This site asks a binder to cover a stretch of β-sheet where hydrophobic side chains lie among polar and charged ones, burying the first kind without leaving the second short of partners. The target is bacterial holo-[acyl-carrier-protein] synthase, and the binder is a nanobody, numbered sequentially along its chain rather than by an antibody scheme. All structures and changes in binding described here come from computation, not from measurement.

Target sequence: MILGIGTDLVEIQRIRDSIAKGNRLARRILTPAEQSYVEEKQDPAPFIAARFAAKEAILKALGTGLADGINWTDMEIQRDAKGAPSVHLSGRAAEIATTKGVQTIHISLSHTRNQALAFALAEGNPPQ

Starting nanobody: QVKLEESGGGSVQTGGSLRLTCAASGRTVRILFMGWFRQAPGKEREFVSGILWNGAVIGYADSVKGRFTISRDNAKNTVDLQMNSLKPEDTAIYYCAALVLKKGGTSHPLEMYWGQGTQVTVSS

Folding the sequences together gives this model.
């Protein structure tokens, strides 16, 4: 059953401005694998924005946040062999998902030149 | 599969109003989200507004805030965009989009469907 859904919209210019100021936002939000992936891109800002929007959507779908001891890097956005996005949960995020009965999180990422939009759907069985 | 059909486009003078409607048809498990994007001449497609099945609105583009209102009728499987105080900058092709949760048995059950678009022209 659907246990939660989240969505987030990120203006890509916000990410570009952060990068231009030398802000270490990407280091705090992205896992090492995600960092390597976005650094391969000629323009990393849309890809960083998409992952930020995805992680925000996932937190909303789980009904939780960083105040519950979750690190951004507890969530890793991955691609399968066909290029479809998925998420791997670790650490505190995985613990909270398990406690809530979440079995799978599905994500959808899209962006324009200016905006990144993400959806996250938590499916599973509620405890007890 | 889902089919989206937009209607209500047309030409109007600055300050006028139009109401766009998108109707979803076809057999589907769930339509989680319906919304509007637009593409002005020489510009990229941009998000305008969206709404979830529970009636929660997913923002408005800053350029339309306070002038556009999105609403949804679950009984009719339609989404409407009421556009007031129209400006020449609102001239664009408006595309309906829907996020659908497909039946189980797939590793990627979320799919975005798009309509063919409807032209809105706002003259000075």
């Amino acid at each position: 059953m659907i246990l939660g859904i989240g969505t987030d919209l990120v203006e890509i210019q916000r990410i570009r401005d952060s990068i231009a100021k030398g802000n270490r936002l990407a280091r705090r939000i992205l896992t090492p694998a995600e960092q390597s992936y976005v650094e391969e891109k000629q323009d990393p800002a849309p890809f960083i924005a998409a992952r930020f929007a995805a992680k925000e959507a996932i937190l909303k779908a789980l009904g939780t946040g960083l105040a519950d001891g979750i690190n951004w890097t507890d969530m890793e956005i991955q691609r399968d062999a066909k290029g479809a996005p998925s998420v791997h949960l670790s650490g505190r995020a995985a613990e909270i998902a398990t406690t809530k009965g979440v079995q799978t999180i599905h994500i959808s990422l899209s962006h324009t030149r200016n905006q990144a939009l993400a959806f996250a759907l938590a499916e599973g069985n509620p405890p007890q | 599969q889902v089919k989206l059909e937009e209607s209500g486009g047309g030409s109007v003078q600055t300050g006028g109003s139009l109401r766009l409607t998108c109707a979803a048809s076809g057999r589907t498990v769930r339509i989680l989200f319906m919304g509007w994007f637009r593409q002005a001449p020489g510009k990229e497609r941009e998000f305008v507004s969206g709404i979830l099945w529970n009636g929660a609105v997913i923002g408005y583009a800053d350029s339309v805030k306070g002038r556009f209102t999105i609403s949804r009728d679950n009984a009719k499987n339609t989404v409407d965009l009421q556009m007031n105080s129209l400006k020449p900058e609102d001239t664009a092709i408006y595309y309906c989009a829907a996020l659908v949760l497909k039946k189980g048995g797939t590793s990627h059950p979320l799919e975005m469907y798009w309509g063919q678009g409807t032209q809105v022209t706002v003259s000075s």

At the start, the binder's CDR1 and CDR2 lie against target I5, T7, F119 and L121. CDR3 covers target H106 to S108 and also reaches F119 and L121, while the framework meets target L9, R113 and Q115. Each design is compared with the template, the best design up to that point. All substitutions are in the binder.

## Design 1: L101→R/L110→V

In CDR3, L101 rests on target L121, and L110 on target H106, I107, S108 and L121. Replacing both is predicted to weaken binding greatly, and the template stays. No reliable complex emerges. A charge beside L121 and a shorter side chain at 110 could each spoil this hydrophobic cluster, but their effects cannot be separated.

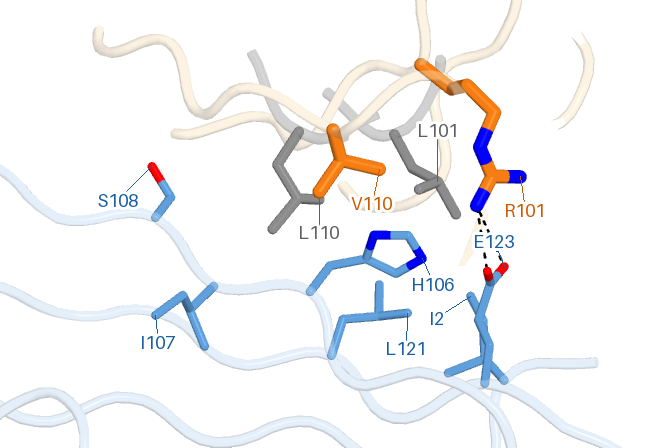
L101→R/L110→V near target H106, I107, S108 and L121, with old side chains gray, new ones orange and target residues blue. In every panel, a dashed line is a polar contact in that particular model; the text counts only contacts that most of the models share.

## Design 2: G104→V

G104, also in CDR3, has no lasting contact with the target. The valine variant is expected to be a stronger binder and becomes the template. V104 packs against target E123, the pose shifts, and framework F37 gains contact with target T112. The added surface may help, as may a stiffer loop, since valine allows fewer backbone conformations than glycine.

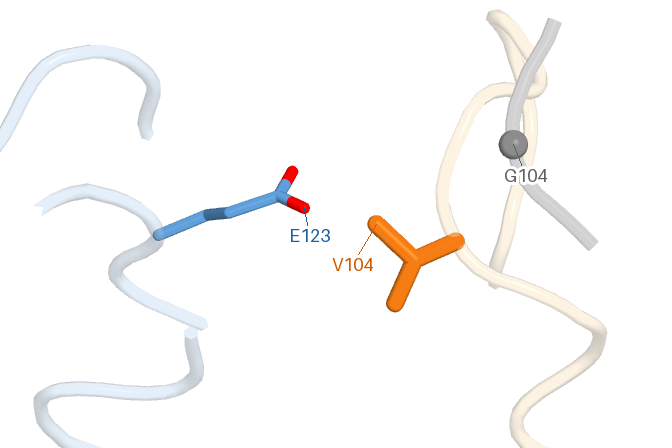
G104→V with target E123.

## Design 3: H108→R

Binder H108 in CDR3 only grazes target D80, K82 and A84. With arginine here, predicted binding is reduced, and the substitution is not kept. R108 forms a backbone hydrogen bond to target H106 and a salt bridge with target E123, but the nanobody sits in a different pose. These favorable-looking contacts do not explain the loss; the rearrangement may cost more than they return.

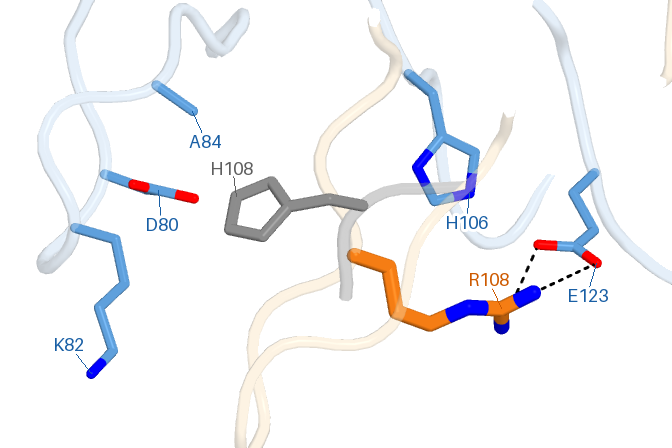
H108→R with target D80, K82, A84, H106 and E123.

## Design 4: H108→R/L110→I

The same replacement of the lightly engaged H108 is joined by a change at L110, which lies on target H106, S108 and L121. This design is expected to be a much weaker binder and is set aside. It has no dependable pose. Because H108→R alone costs less, isoleucine probably adds to the damage: it branches closer to the backbone than leucine and may fit the same space poorly.

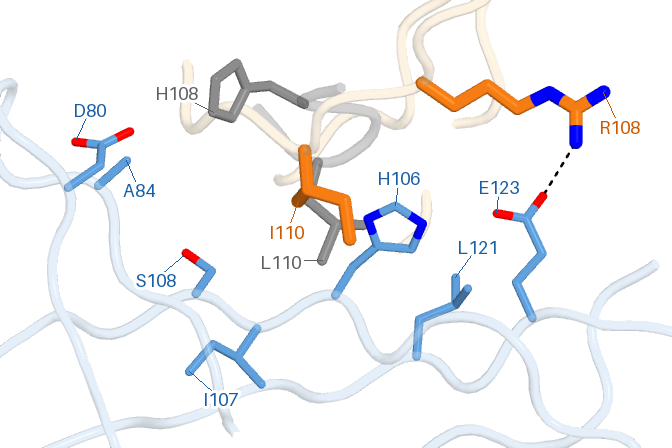
H108→R/L110→I with target H106, S108, L121 and E123.

## Design 5: H108→S

A small polar residue now replaces the histidine that brushes target D80, K82 and A84. The change is predicted to weaken binding, so the template keeps H108. Serine retains only a faint touch on A84, suggesting that even the histidine's marginal contacts, or its effect on loop shape, have some value.

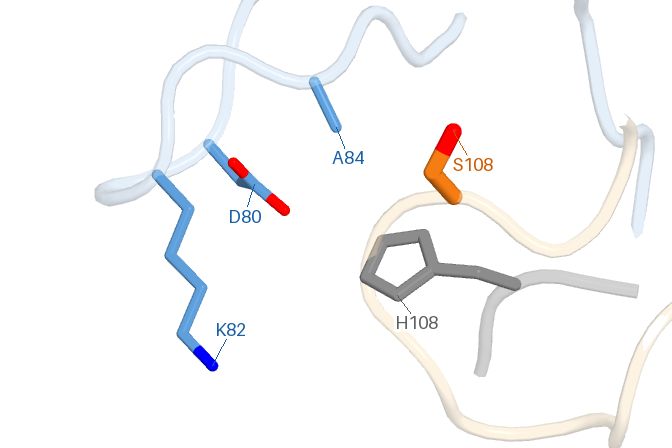
H108→S with target D80, K82 and A84.

## Design 6: L99→Y/L110→I

L99 in CDR3 packs against target F119, and L110 against target H106, S108 and L121. Predicted binding is sharply reduced, and neither substitution is carried forward. The model gives no trustworthy placement. Tyrosine may be too bulky beside F119, although L110→I, shared with design 4, could account for the result by itself.

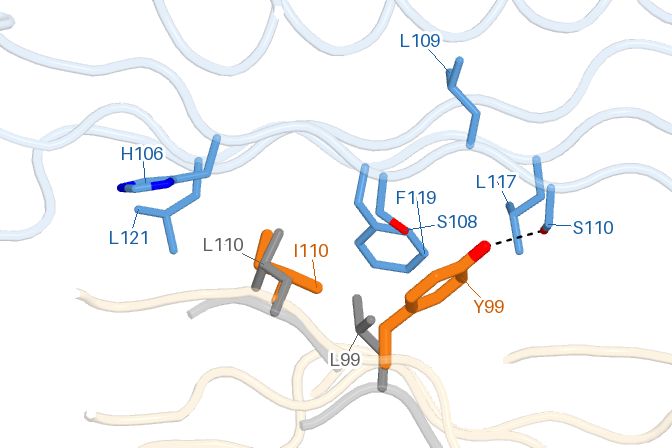
L99→Y/L110→I with target H106, S108, F119 and L121.

## Design 7: L52→N/I58→L

In CDR2, L52 sits on target T7, while I58 makes only glancing contact with target T7, L9 and L117. The pair is predicted to strengthen binding and enters the template. N52 still packs on T7 and adds a hydrogen bond to it, and L58 settles against target D8 and L9. Framework F37 and F47 both gain contact with target L117. An amide suits threonine's hydroxyl, and leucine's shape may fit the strand better, but neither substitution is tested alone.

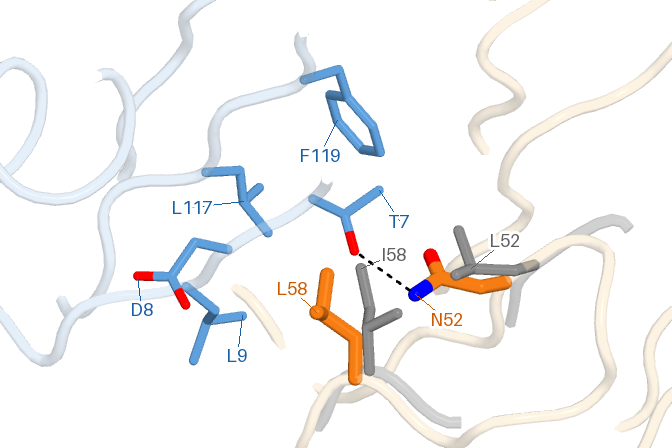
L52→N/I58→L with target T7, D8, L9 and L117.

## Design 8: A56→E/M112→L

A56 in CDR2 has no steady partner, and M112 in CDR3 lightly touches target F119. The result is expected to be a weaker binder, leaving the template as it is. Neither new residue holds a contact, and framework E44 no longer packs on target R113. Leucine may lack methionine's reach toward F119, though the new charge at 56 could also contribute.

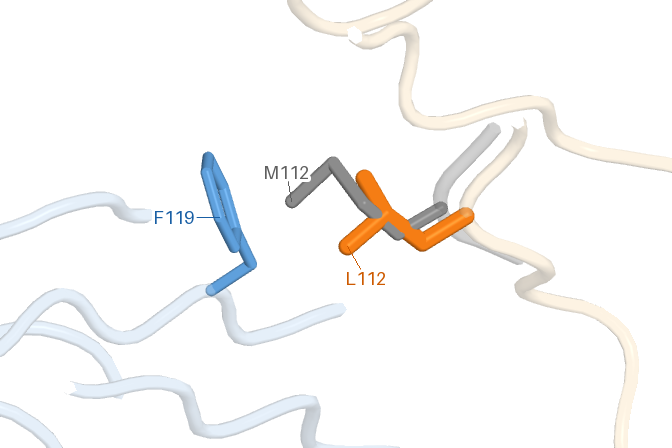
M112→L with target F119.

## Design 9: V29→I/L99→A

V29 in CDR1 makes no regular contact, whereas L99 lies on target F119. Predicted binding is greatly reduced, and both substitutions are dropped. No convincing complex forms in the model. Alanine would remove most of the side chain that covers F119, but an indirect effect of I29 is also possible.

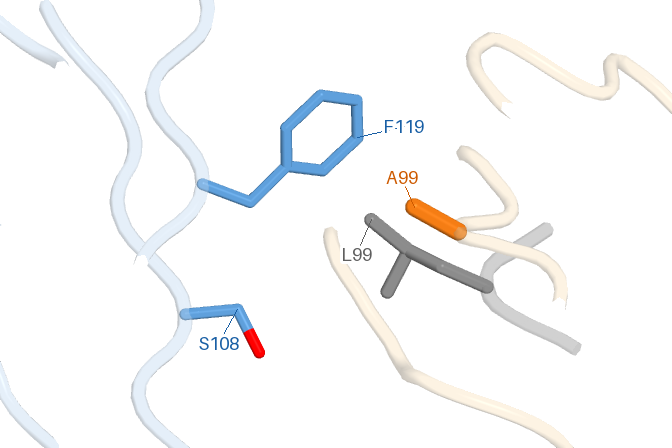
L99→A with target S108 and F119.

## Design 10: H108→R/P109→E

In the current template, binder H108 hydrogen-bonds to target D80, and P109 packs on target H106. With both replaced, predicted binding is improved, and this design becomes the template.

R108 again makes a backbone hydrogen bond to H106 and a salt bridge with target E123, while E109 has no steady contact. The pose shifts: binder L32 gains target L121, and E44 packs on target T112 and hydrogen-bonds to the R113 backbone. Packing of binder F37, F47 and N52 on target T112, Q115 and T7, respectively, is lost.

Arginine makes the same contacts as in design 3 with the opposite outcome, so context evidently matters. Removing proline may let the loop accommodate it, but the CDR2 substitutions have also arrived since then.

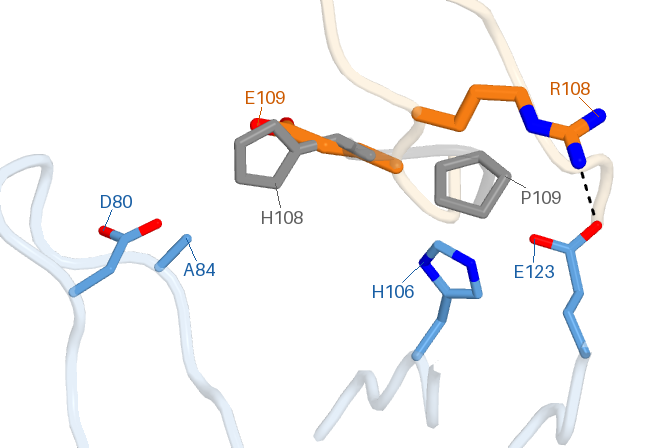
H108→R/P109→E with target D80, A84, H106 and E123.

## Design 11: T28→G/L99→A

T28 in CDR1 has no persistent contact, and L99 still rests on target F119. The combination is predicted to weaken binding severely and is not adopted. Its pose cannot be established. Glycine might loosen CDR1, but the feature shared with design 9 is the trimmed side chain at 99.

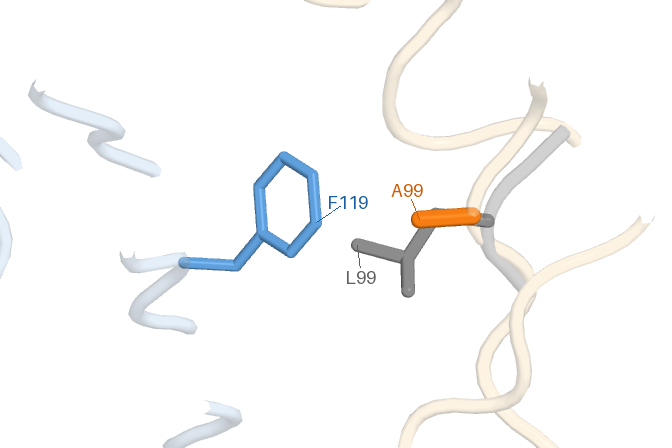
L99→A with target F119.

## Design 12: V57→I/L99→A

The leucine on target F119 is shortened alongside a change at V57, a CDR2 residue without a stable target contact. This variant is expected to be a far weaker binder, so the template stands. Again there is no reliable pose. With such a conservative accompanying change, lost packing at 99 is the likelier cause.

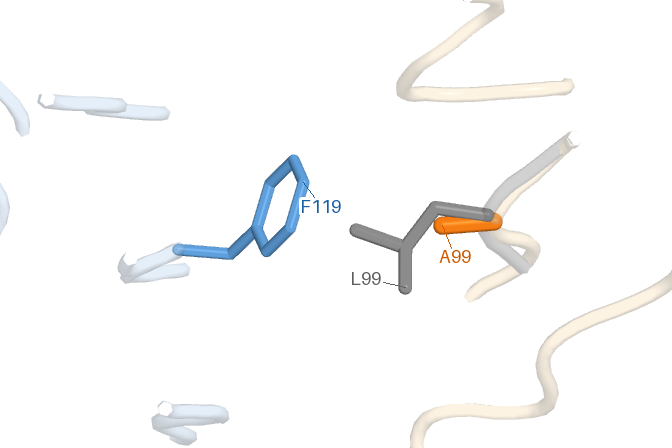
L99→A with target F119, the variant overlaid on the earlier design's pose.

## Design 13: M112→L

Binder M112, which now packs on target F119, is changed alone. Predicted binding is reduced, and methionine stays. L112 also packs on F119, but binder E44 loses target T112, and framework D62 loses its backbone hydrogen bond with target E11. Methionine's longer, more flexible chain may meet F119 while letting the framework sit better.

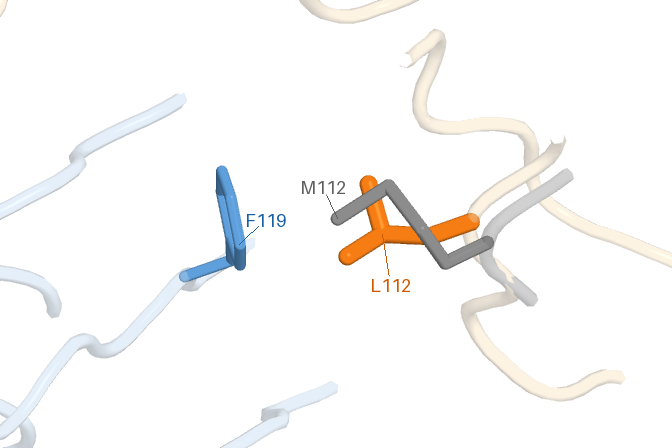
M112→L with target F119.

## Design 14: L99→A/T106→K

L99 covers target F119, while binder T106 in CDR3 has no consistent partner. Changing both is predicted to weaken binding markedly, and the template is retained. The complex is too uncertain to interpret. L99→A is never tested alone, but the same result with different companions points strongly to it.

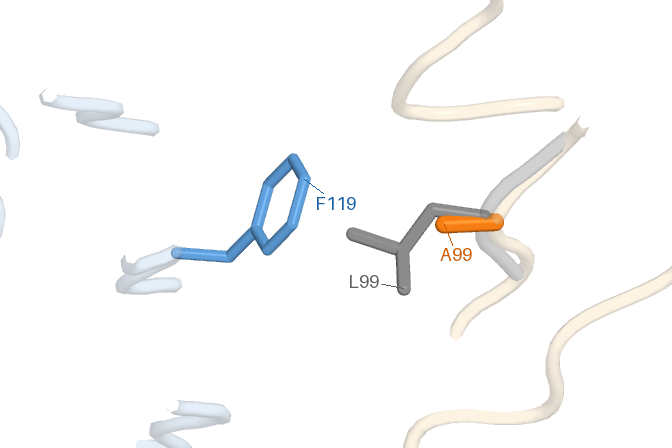
L99→A with target F119, the variant superposed on the earlier design's pose.

## Design 15: V29→I/M112→L

V29 has no steady contact, and M112 lies against target F119. This design is expected to be a much weaker binder and is not kept. I29 finds no partner and L112 stays on F119, but the pose shifts. Binder E44 loses target T112 and R113, and F47 loses target L9. Binder L58 gains target I5, while E109 comes close to the like-charged target D80. The drop exceeds that for M112→L alone, so I29 appears to do indirect harm, perhaps by reshaping CDR1.

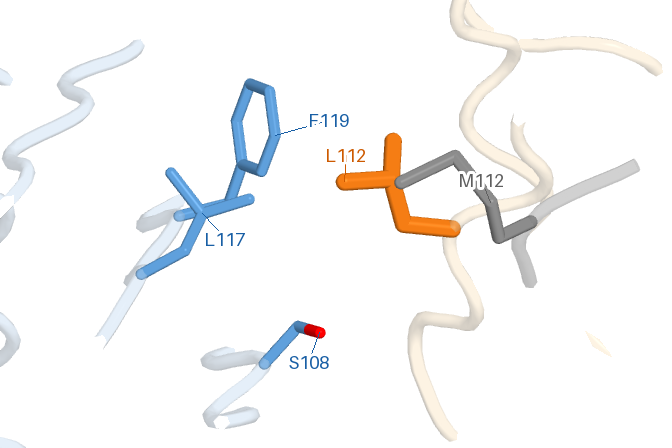
M112→L with target S108, L117 and F119.

## What the target wants

The best overall is design 10, which carries L52→N/I58→L/G104→V/H108→R/P109→E. It is expected to be a much stronger binder than the starting nanobody, though its modelled interface is only moderately certain.

Final nanobody: QVKLEESGGGSVQTGGSLRLTCAASGRTVRILFMGWFRQAPGKEREFVSGINWNGAVLGYADSVKGRFTISRDNAKNTVDLQMNSLKPEDTAIYYCAALVLKKVGTSRELEMYWGQGTQVTVSS

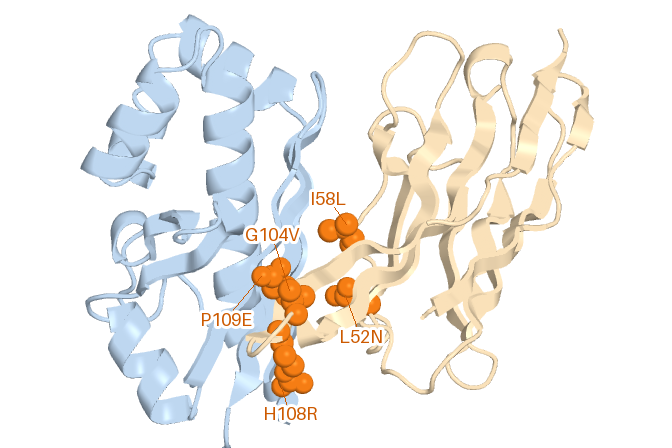
The final complex, with the target pale blue, the binder pale orange and side chains that differ from the start as orange spheres.

The predictions favor hydrophobic cover of the sheet. Binder F33, L99 and M112 meet target F119, and binder L32, L101 and L110 meet target L121, with L110 also spanning H106 to S108. Framework F37 and F47, together with L58, cover target L117, and W53 lies on target I5. Leucine is preferred at 99 and 110, and methionine at 112.

Around this core, the predictions favor polar partners: binder R108 for target H106 and E123, E44 for the target R113 backbone, and D62 for target R14. R108 is favored only in the setting that includes E109 and the new CDR2. N52 and L58 are supported as a pair, although N52 ends up against target I5. Valine is favored over glycine at 104, even though its contact with E123 does not persist.

The changes to avoid, on these predictions, are shrinking L99, placing β-branched residues at 110, shortening M112 and probably enlarging V29. Designs with tyrosine at 99 or arginine at 101 also fare poorly, though both carry a change at 110. A new salt bridge or a conservative swap is best judged by its effect on the whole modelled interface.